The binder covers a mostly helical surface of an anti-sigma factor antagonist from Petrotogaceae, where exposed hydrophobic side chains lie beside lysines, an arginine and acidic residues. The binder is an antibody Fv, numbered sequentially along VH and VL rather than by an antibody scheme. All structures and outcomes here are computed predictions, with no experimental check.

Target: MEIVLNEVEGKKIIKISGEIDMSNIKEVKEKILDLKLSEMILDFKDVSYLDSSGIGMLISLHKTAQLKSGSLEIINIEEKIRKLFEMVGLDKILNIK

Starting design: VH: EVQLQQSGAEIVRSGASVKLSCAASGFTLTEANIHWVKQRPEQGLEWIGWIRQGFDLLAYAPKFQGKATMTADTSSNTAYLQLSRLTSEDTAVYFCNGEIHPSPNQIEFYWGQGTTLTVSS VL: DVLMTQTPLSLPVSLGDQASISCRSSQSLISSVGNNMLEWYLQKPGQSPKLLIYKASNRYSGVPDRFSGSGSGTDFTLKISRVEAEDLGVYYCFQTRSKYDTFGGGTKLEIK

The predicted pose of the binder on its target:
Amino acid sequence: MEIVLNEVEGKKIIKISGEIDMSNIKEVKEKILDLKLSEMILDFKDVSYLDSSGIGMLISLHKTAQLKSGSLEIINIEEKIRKLFEMVGLDKILNIK
Amino acid sequence: EVQLQQSGAEIVRSGASVKLSCAASGFTLTEANIHWVKQRPEQGLEWIGWIRQGFDLLAYAPKFQGKATMTADTSSNTAYLQLSRLTSEDTAVYFCNGEIHPSPNQIEFYWGQGTTLTVSS
Amino acid sequence: DVLMTQTPLSLPVSLGDQASISCRSSQSLISSVGNNMLEWYLQKPGQSPKLLIYKASNRYSGVPDRFSGSGSGTDFTLKISRVEAEDLGVYYCFQTRSKYDTFGGGTKLEIK
């Protein structure tokens, strides 16, 4: 699991690679929040696995962004992860592209 | 056997609050999105909102913001709908509905039997 | 908010007739994975709603094959190929695409 901050066309994008699960969820969340971005864009192109703890983290990040008048966007999501979001209703709440 | 058992009929005074229950068996609340639906006498269905206890996630229809409060208790496996500052407009049958996804391509729906609320003046 | 408009409001039929109920949404109901997030329910007097169709065209378990759903985007149709007495009641469409779910106004299927 890797987290890399990139800049594309003046936007800061947080690229996450690998698996997101209970074994690393605290570290993943802390690394994202430590970037102190009010507008968080997560690039999921290379996210291979996401479990219920990862879903909980995304909801927590979304609520944090809302409290700070910021935003959370998730891009490049593979179809199997999009279906997981649909199962939970997360696709109705998060900004997903 | 999967079941949603709702609490019994209530008669409550105008201005008071009431808390309706929806007890789940055969699944855990953390597996489900629990919806609440209102139906006034001889009228259509109105969606109140949904709650997913496992993710601390919920949404209310704008009409029910400030009127309804949804909660859930995982220890009793029961979802609750609280209605505040009751008026005659709150007299209705209230249904709970459990939406469960055993897999990405499967969906199951379970309805409670409904609870009749009568608001008296 | 997504407005759901059902037509007709009342549909008188004779047993054995074909029935067709329309539902139109103010916004597309297509999800990020291409599903049409539209459900059809039947509610008989004194009962809870019963799911008939989900994702616009998928028949729920135990629903007779005389029920079929069709449509995409904003326009949806429920058809009953041969109405039976047990089919009488009020039909609702229900969208689950947006942040707030919404019901259509209902269509009462009743005997002429």
């Amino acid at each position: 699991m890797e987290i890399v901050l990139n800049e594309v066309e003046g936007k800061k994008i947080i690229k996450i690679s690998g698996e997101i699960d209970m074994s690393n969820i605290k570290e993943v969340k802390e690394k994202i929040l430590d970037l102190k971005l009010s507008e968080m864009i997560l690039d999921f192109k290379d996210v291979s696995y996401l479990d219920s703890s990862g879903i909980g983290m995304l909801i927590s990040l979304h609520k944090t962004a809302q409290l700070k008048s910021g935003s959370l966007e998730i891009i490049n999501i593979e179809e199997k992860i999009r279906k997981l979001f649909e199962m939970v209703g997360l696709d109705k709440i998060l900004n997903i592209k | 056997e999967v079941q949603l058992q709702q609490s019994g009929a209530e008669i409550v005074r105008s201005g008071a609050s009431v808390k309706l229950s929806c007890a789940a068996s055969g699944f855990t609340l953390t597996e489900a999105n629990i919806h609440w639906v209102k139906q006034r006498p001889e009228q259509g269905l109105e969606w109140i909102g949904w709650i997913r206890q496992g993710f601390d996630l919920l949404a209310y229809a704008p009409k029910f913001q400030g009127k309804a409060t949804m909660t859930a208790d995982t220890s009793s496996n029961t979802a609750y709908l609280q209605l505040s500052r009751l008026t005659s407009e709150d007299t209705a049958v209230y249904f709970c509905n459990g939406e469960i996804h055993p897999s990405p391509n499967q969906i199951e729906f379970y309805w409670g039997q409904g609870t009749t609320l009568t608001v008296s003046s | 908010d997504v407005l759901m408009t059902q037509t007709p409001l009342s549909l008188p039929v004779s047993l054995g007739d074909q029935a067709s109920i329309s539902c139109r949404s103010s916004q597309s109901l297509i999800s990020s994975v291409g599903n049409n997030m539209l459900e059809w329910y039947l509610q008989k007097p004194g009962q809870s709603p019963k799911l008939l169709i989900y994702k616009a065209s998928n028949r729920y378990s135990g629903v007779p094959d005389r029920f079929s759903g069709s449509g995409s985007g904003t326009d949806f149709t429920l058809k009953i190929s041969r109405v039976e007495a047990e089919d009488l009641g009020v039909y609702y469409c229900f969208q689950t695409r947006s942040k707030y779910d919404t019901f259509g106004g209902g269509t009462k299927l009743e005997i002429k």

The starting design is the first template, meaning the best design so far, on which each trial is built. In CDR-H2, VH Trp50, Phe55 and Leu57 cover a hydrophobic patch that includes target Ile55, Ile59, Val88 and Ile93. CDR-H3 rests on target Met87, and CDR-L1 surrounds target Glu86. Salt bridges join VH Asp56 to target Lys63 and VL Asp101 to target Lys92.

Trial 1. The VH F55Q + VH P104H + VL R97W form is predicted to perform far worse than the template. The original residues lie on the hydrophobic patch, on target Met87 and near target Lys92, respectively. The variant cannot be placed reliably on the target, so no single edit can be blamed.

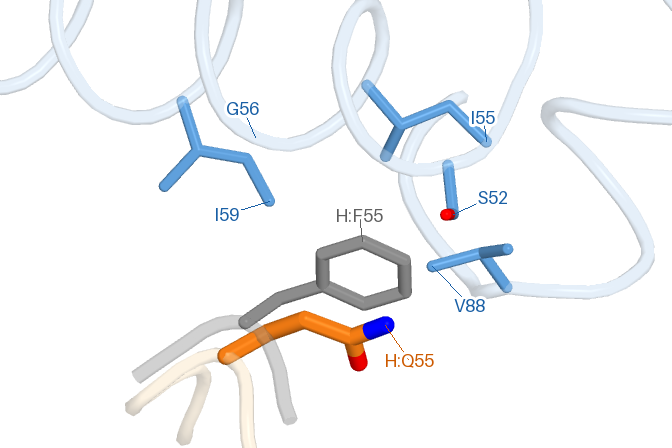
VH F55Q, laid onto the template's pose near target Ile55, Ile59 and Val88, with the old side chain gray, the new one orange and target residues blue. The close-ups each come from a single predicted structure, whose polar contacts are dashed; the text follows the consensus of the predictions, so the two can differ.

Trial 2. Given VH N33V + VH F55V + VL S98N, the variant is expected to fall far short of the template. Valine cannot reproduce the hydrogen bond from VH Asn33 to the target Val88 backbone, and it is smaller than Phe55. VL Ser98 only grazes target Lys92. No dependable pose emerges, leaving the cause open.

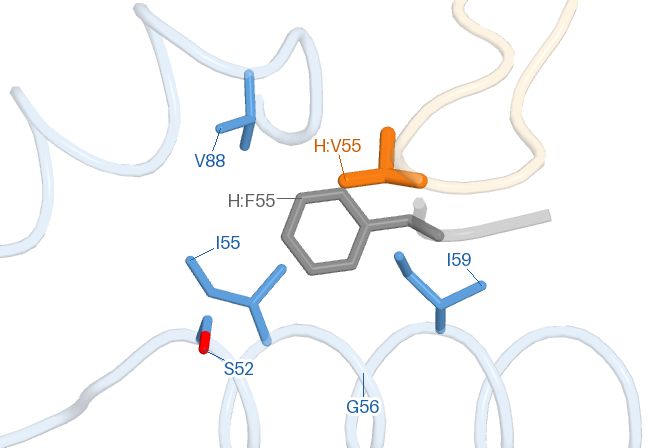
VH F55V beside target Ile55, Ile59 and Val88.

Trial 3. The VH D56R + VH S103E + VL S31L variant performs far worse in prediction, with no clear binding position. Arginine puts a positive charge where aspartate pairs with target Lys63, leucine cannot keep serine's hydrogen bond to target Glu86, and glutamate brings charge near target Met87. Any of these mismatches may contribute.

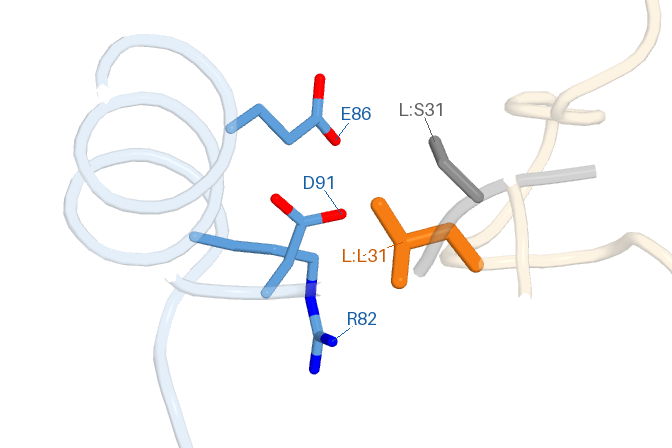
VL S31L beside target Arg82, Glu86 and Asp91.

Trial 4. Once VH D56A + VL N35S + VL R97S is introduced, predicted binding is about as tight as before. The salt bridge and backbone hydrogen bond with target Lys63 disappear, as do the bond from VL Asn35 to target Glu86 and a marginal contact with target Lys92. These links seem dispensable, perhaps because water can satisfy the freed groups.

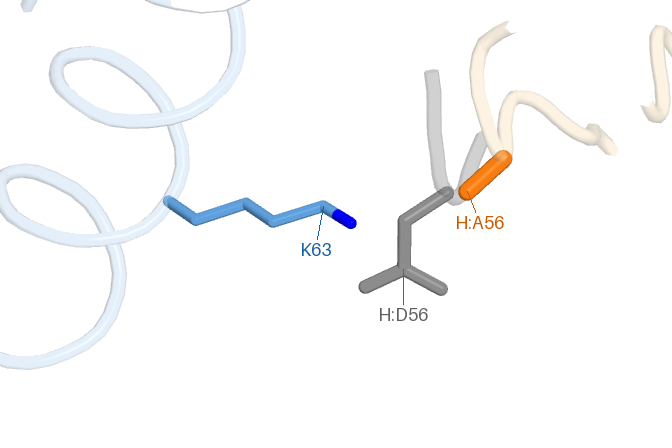
VH D56A beside target Lys63.

Trial 5. Owing to VH F55L + VH S103Y + VH P104H, the modelled complex weakens. Leucine keeps only target Val88 among the ring's partners, and neither new CDR-H3 residue holds on to target Met87. Hydrogen bonds from VH Asn33 and Asp56 also go, and a new salt bridge from VL Lys55 to target Glu86 apparently does not compensate.

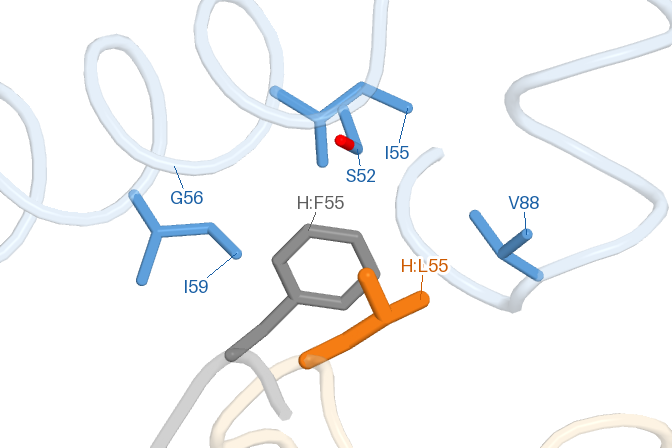
VH F55L beside target Ile55, Ile59 and Val88.

Trial 6. Taken together, VH P104T + VL V33S + VL T96K appears neutral for predicted binding. Threonine loosens the contact with target Met87, while VL Ser33 exchanges packing against target Arg82 for a hydrogen bond to Glu86. VL residue 96 still just brushes target Lys92. Gains and losses may cancel.

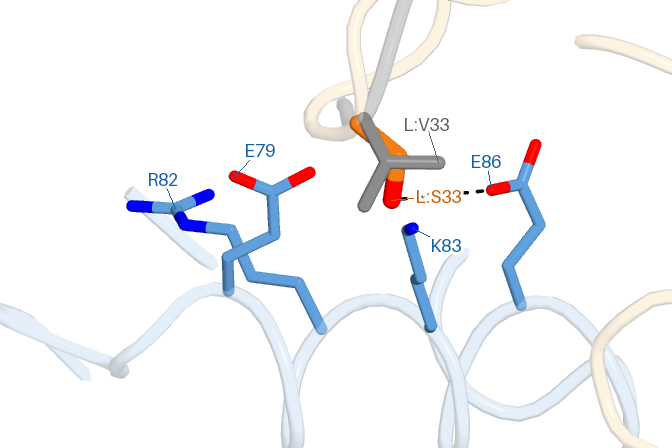
VL V33S beside target Arg82, Lys83 and Glu86.

Trial 7. The VH P104L form is predicted to perform on a par with the template. Leucine keeps proline's contact with target Met87 and reaches Leu84 as well. Elsewhere VH Asn33 loses its hydrogen bond to the target backbone, which may offset the added packing.

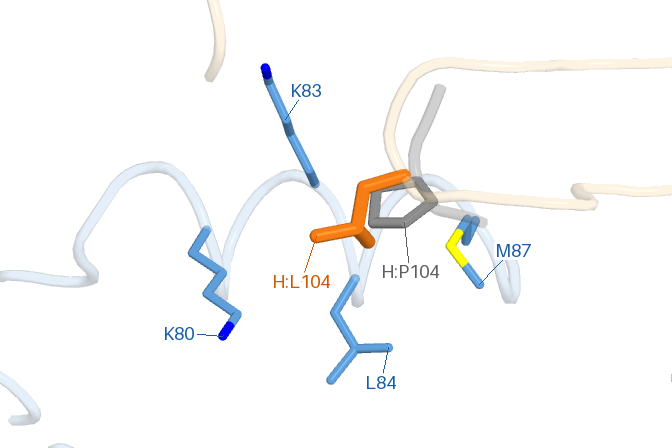
VH P104L beside target Lys83, Leu84 and Met87.

Trial 8. Given VH N33M, the variant is expected to roughly equal the template. Methionine gives up the hydrogen bond to the target Val88 backbone and only skims the surface. VH Arg52 now bonds to that backbone and leans on Val88, suggesting that another residue can take over the role.

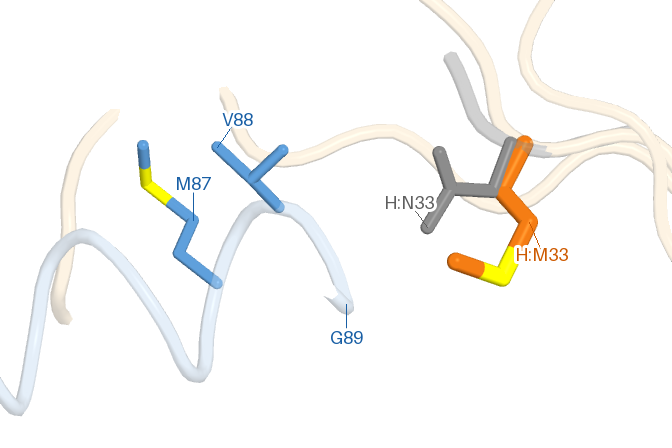
VH N33M beside target Met87, Val88 and Gly89.

Trial 9. The VL T96N variant is computed to perform much like the template. Both small polar side chains make only glancing contact with target Lys92, so there seems little to gain or lose.

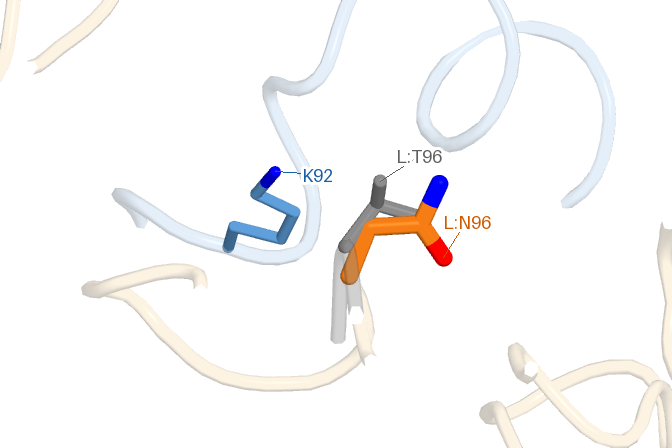
VL T96N beside target Lys92.

Trial 10. Once VH F55S is introduced, the Fv is predicted to bind neither much more tightly nor much more weakly. The ring's packing against target Ser52, Ile55, Ile59 and Val88 shrinks to a faint touch on Ile59, and VH Asp56 loses its backbone hydrogen bond. VH Arg52 settles against target Val88 and may partly compensate. Losing the ring is therefore unlikely, by itself, to explain the earlier setbacks.

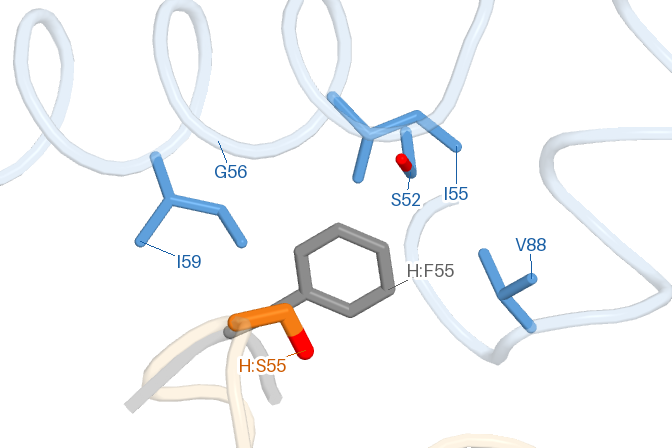
VH F55S beside target Ser52, Ile55, Ile59 and Val88.

Trial 11. With VL R97G, the modelled complex holds about as well as before. Arginine scarcely reaches target Lys92 and glycine makes no lasting contact, so the long side chain appears to add little.

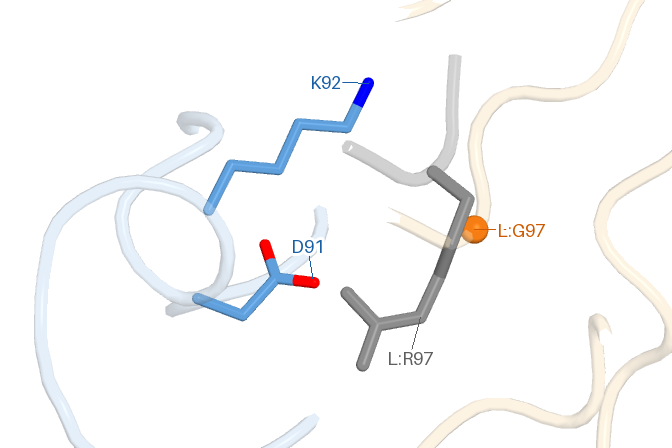
VL R97G beside target Asp91 and Lys92.

Trial 12. As a set, VH W50Y + VH F55S + VL V33F appears to strongly disfavor predicted binding, and no trustworthy pose results. Since F55S is tolerated alone, suspicion falls on the other edits or the combination. Tyrosine may cover target Gly89 and Ile93 less well than tryptophan, and phenylalanine may be too bulky where valine meets target Arg82.

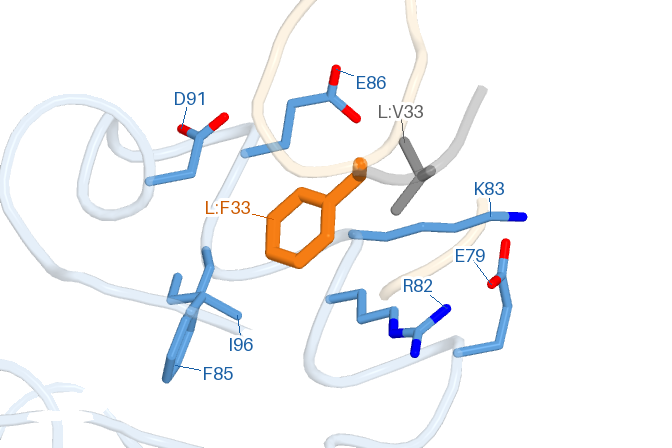
VL V33F beside target Arg82, Lys83 and Glu86.

Trial 13. The VL S32I form is predicted to perform better than the template. Serine hardly reaches target Arg82, whereas isoleucine packs against Arg82, Asp91 and Ile96 and forms a backbone hydrogen bond with Arg82. VL Lys55 also gains a salt bridge to target Glu86. The branched side chain probably fills unused space, where even charged residues offer carbon atoms to pack against. This variant becomes the template.

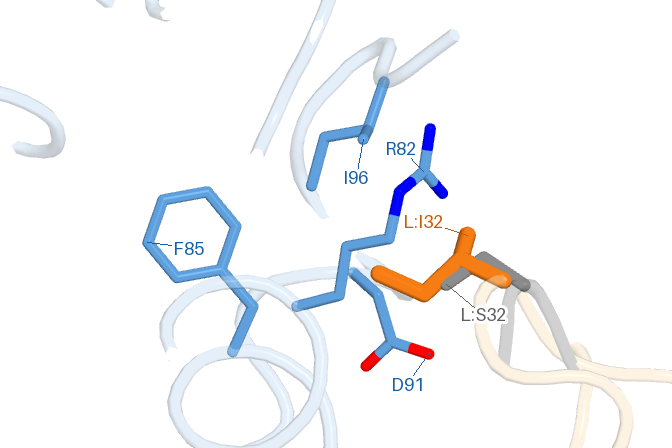
VL S32I beside target Arg82, Phe85, Asp91 and Ile96.

Trial 14. Given VH W50L + VH F55W + VL R97L, the variant is expected to fall far below the new template. One aromatic residue on the hydrophobic patch gives way to a smaller side chain and the other grows, while VL Arg97 is peripheral. The reshaped CDR-H2 may fit poorly, but the pose is too uncertain to tell.

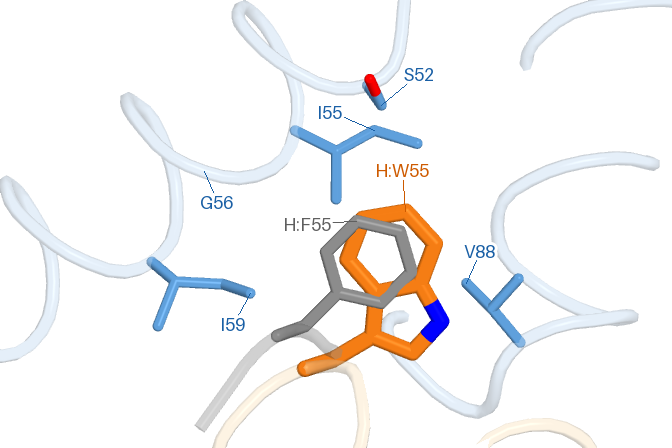
VH F55W beside target Ile55, Ile59 and Val88.

Trial 15. The VH S103N + VH P104L + VL V33T variant performs better than the template in prediction. VH Pro104 only grazes target Met87 in this template, but leucine lies across Lys83, Leu84 and Met87, and VH Asn105 gains a hydrogen bond to target Lys83. VH residue 103 stays marginal. VL Thr33, shaped like valine but bearing a hydroxyl, keeps the packing against target Arg82 and Lys83 and adds packing and a hydrogen bond with Glu86. P104L alone is neutral on the starting design, so the credit stays with the set. All three edits join VL S32I in the template.

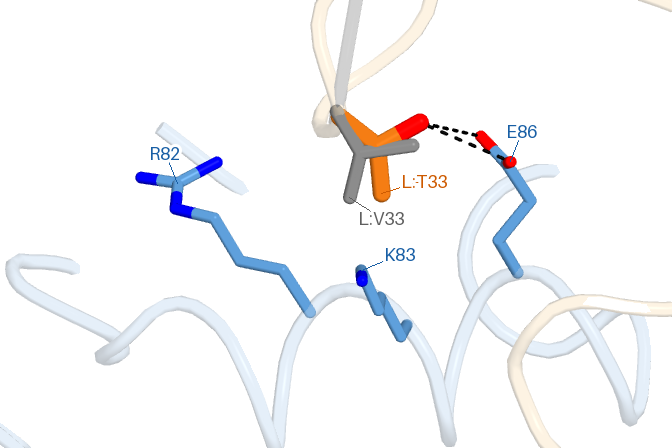
VL V33T beside target Arg82, Lys83 and Glu86.

Trial 16. Once VH L104I is introduced, predicted affinity stays about the same. Isoleucine keeps target Lys83 but loses Leu84 and Met87, and the VH Asn105 hydrogen bond goes. The contacts do not explain why this costs so little. The template keeps leucine.

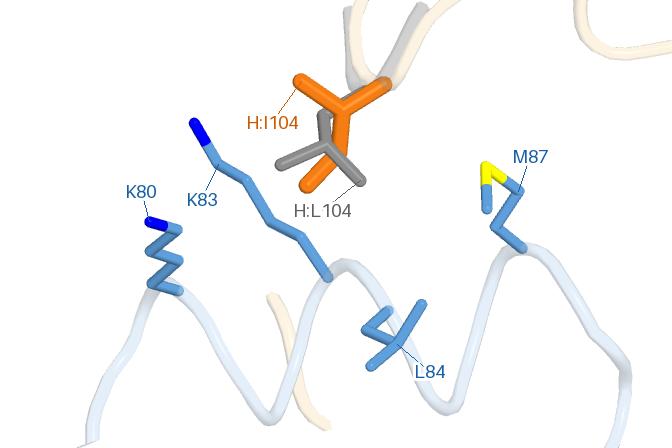
VH L104I beside target Lys83, Leu84 and Met87.

Trial 17. With VH H101W + VH N105D + VL S98T, the modelled complex stays about as strong as before. Tryptophan loses histidine's hydrogen bond to the target Met87 backbone but packs against both Glu86 and Met87. Aspartate turns the hydrogen bond with target Lys83 into a salt bridge, and VL residue 98 remains peripheral. Target Glu86 gains contacts with VL Ile32 and Thr33 while losing VL Asn35 and Met37. The exchanges seem to balance, and the edits are not kept.

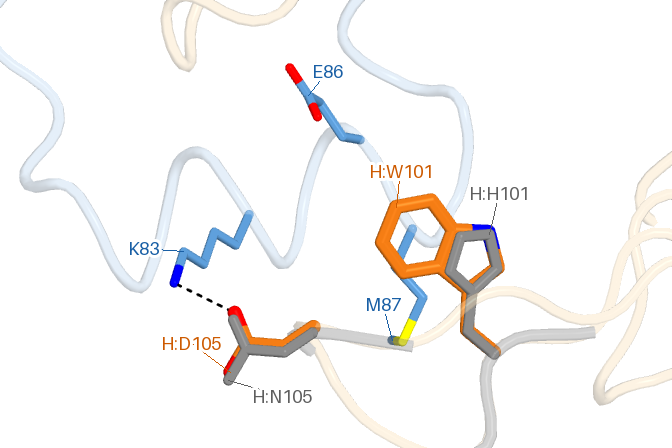
VH H101W + VH N105D beside target Lys83, Glu86 and Met87.

The best design overall carries VH S103N + VH P104L + VL S32I + VL V33T. It is predicted to bind far better than the starting design, with moderate confidence in the modelled interface.

Final design: VH: EVQLQQSGAEIVRSGASVKLSCAASGFTLTEANIHWVKQRPEQGLEWIGWIRQGFDLLAYAPKFQGKATMTADTSSNTAYLQLSRLTSEDTAVYFCNGEIHPNLNQIEFYWGQGTTLTVSS VL: DVLMTQTPLSLPVSLGDQASISCRSSQSLISITGNNMLEWYLQKPGQSPKLLIYKASNRYSGVPDRFSGSGSGTDFTLKISRVEAEDLGVYYCFQTRSKYDTFGGGTKLEIK

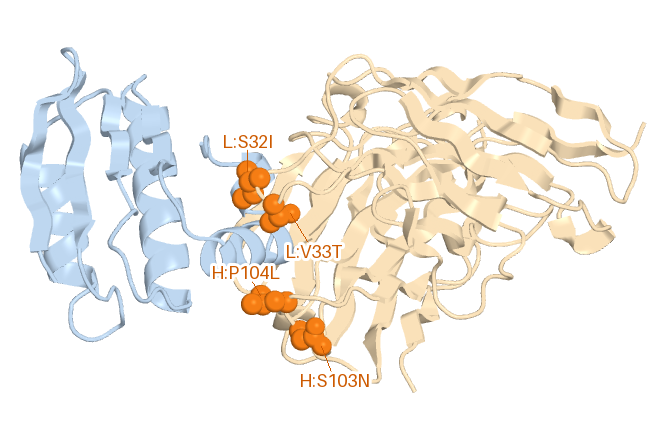
The whole final complex, with the target pale blue, the binder pale orange and side chains that differ from the start as orange spheres.

Against this target, the predictions favor close packing, supported by hydrogen bonds, along the helix from Arg82 to Met87. In CDR-L1, that means a branched hydrophobic residue at VL 32, the only edit to help alone, flanked by small hydroxyl-bearing residues at VL 31 and 33 that bond to target Glu86. In CDR-H3, leucine or isoleucine suits VH 104, beside a polar or acidic partner for target Lys83 at VH 105 and a ring at VH 101 over target Met87. VH Trp50 on the hydrophobic patch seems worth keeping, although it is never edited alone. VH Leu57 and VL Asp101 also hold contacts but remain untested.

The predictions leave latitude at VL 96 to 98, and tolerate methionine at VH 33, serine at VH 55 and alanine at VH 56. The warnings all come from combined edits and are correspondingly tentative: avoid changing VH 50 and 55 together, histidine at VH 104, a positive charge facing target Lys63, and bulky hydrophobic residues at VL 31 or 33 beside target Glu86.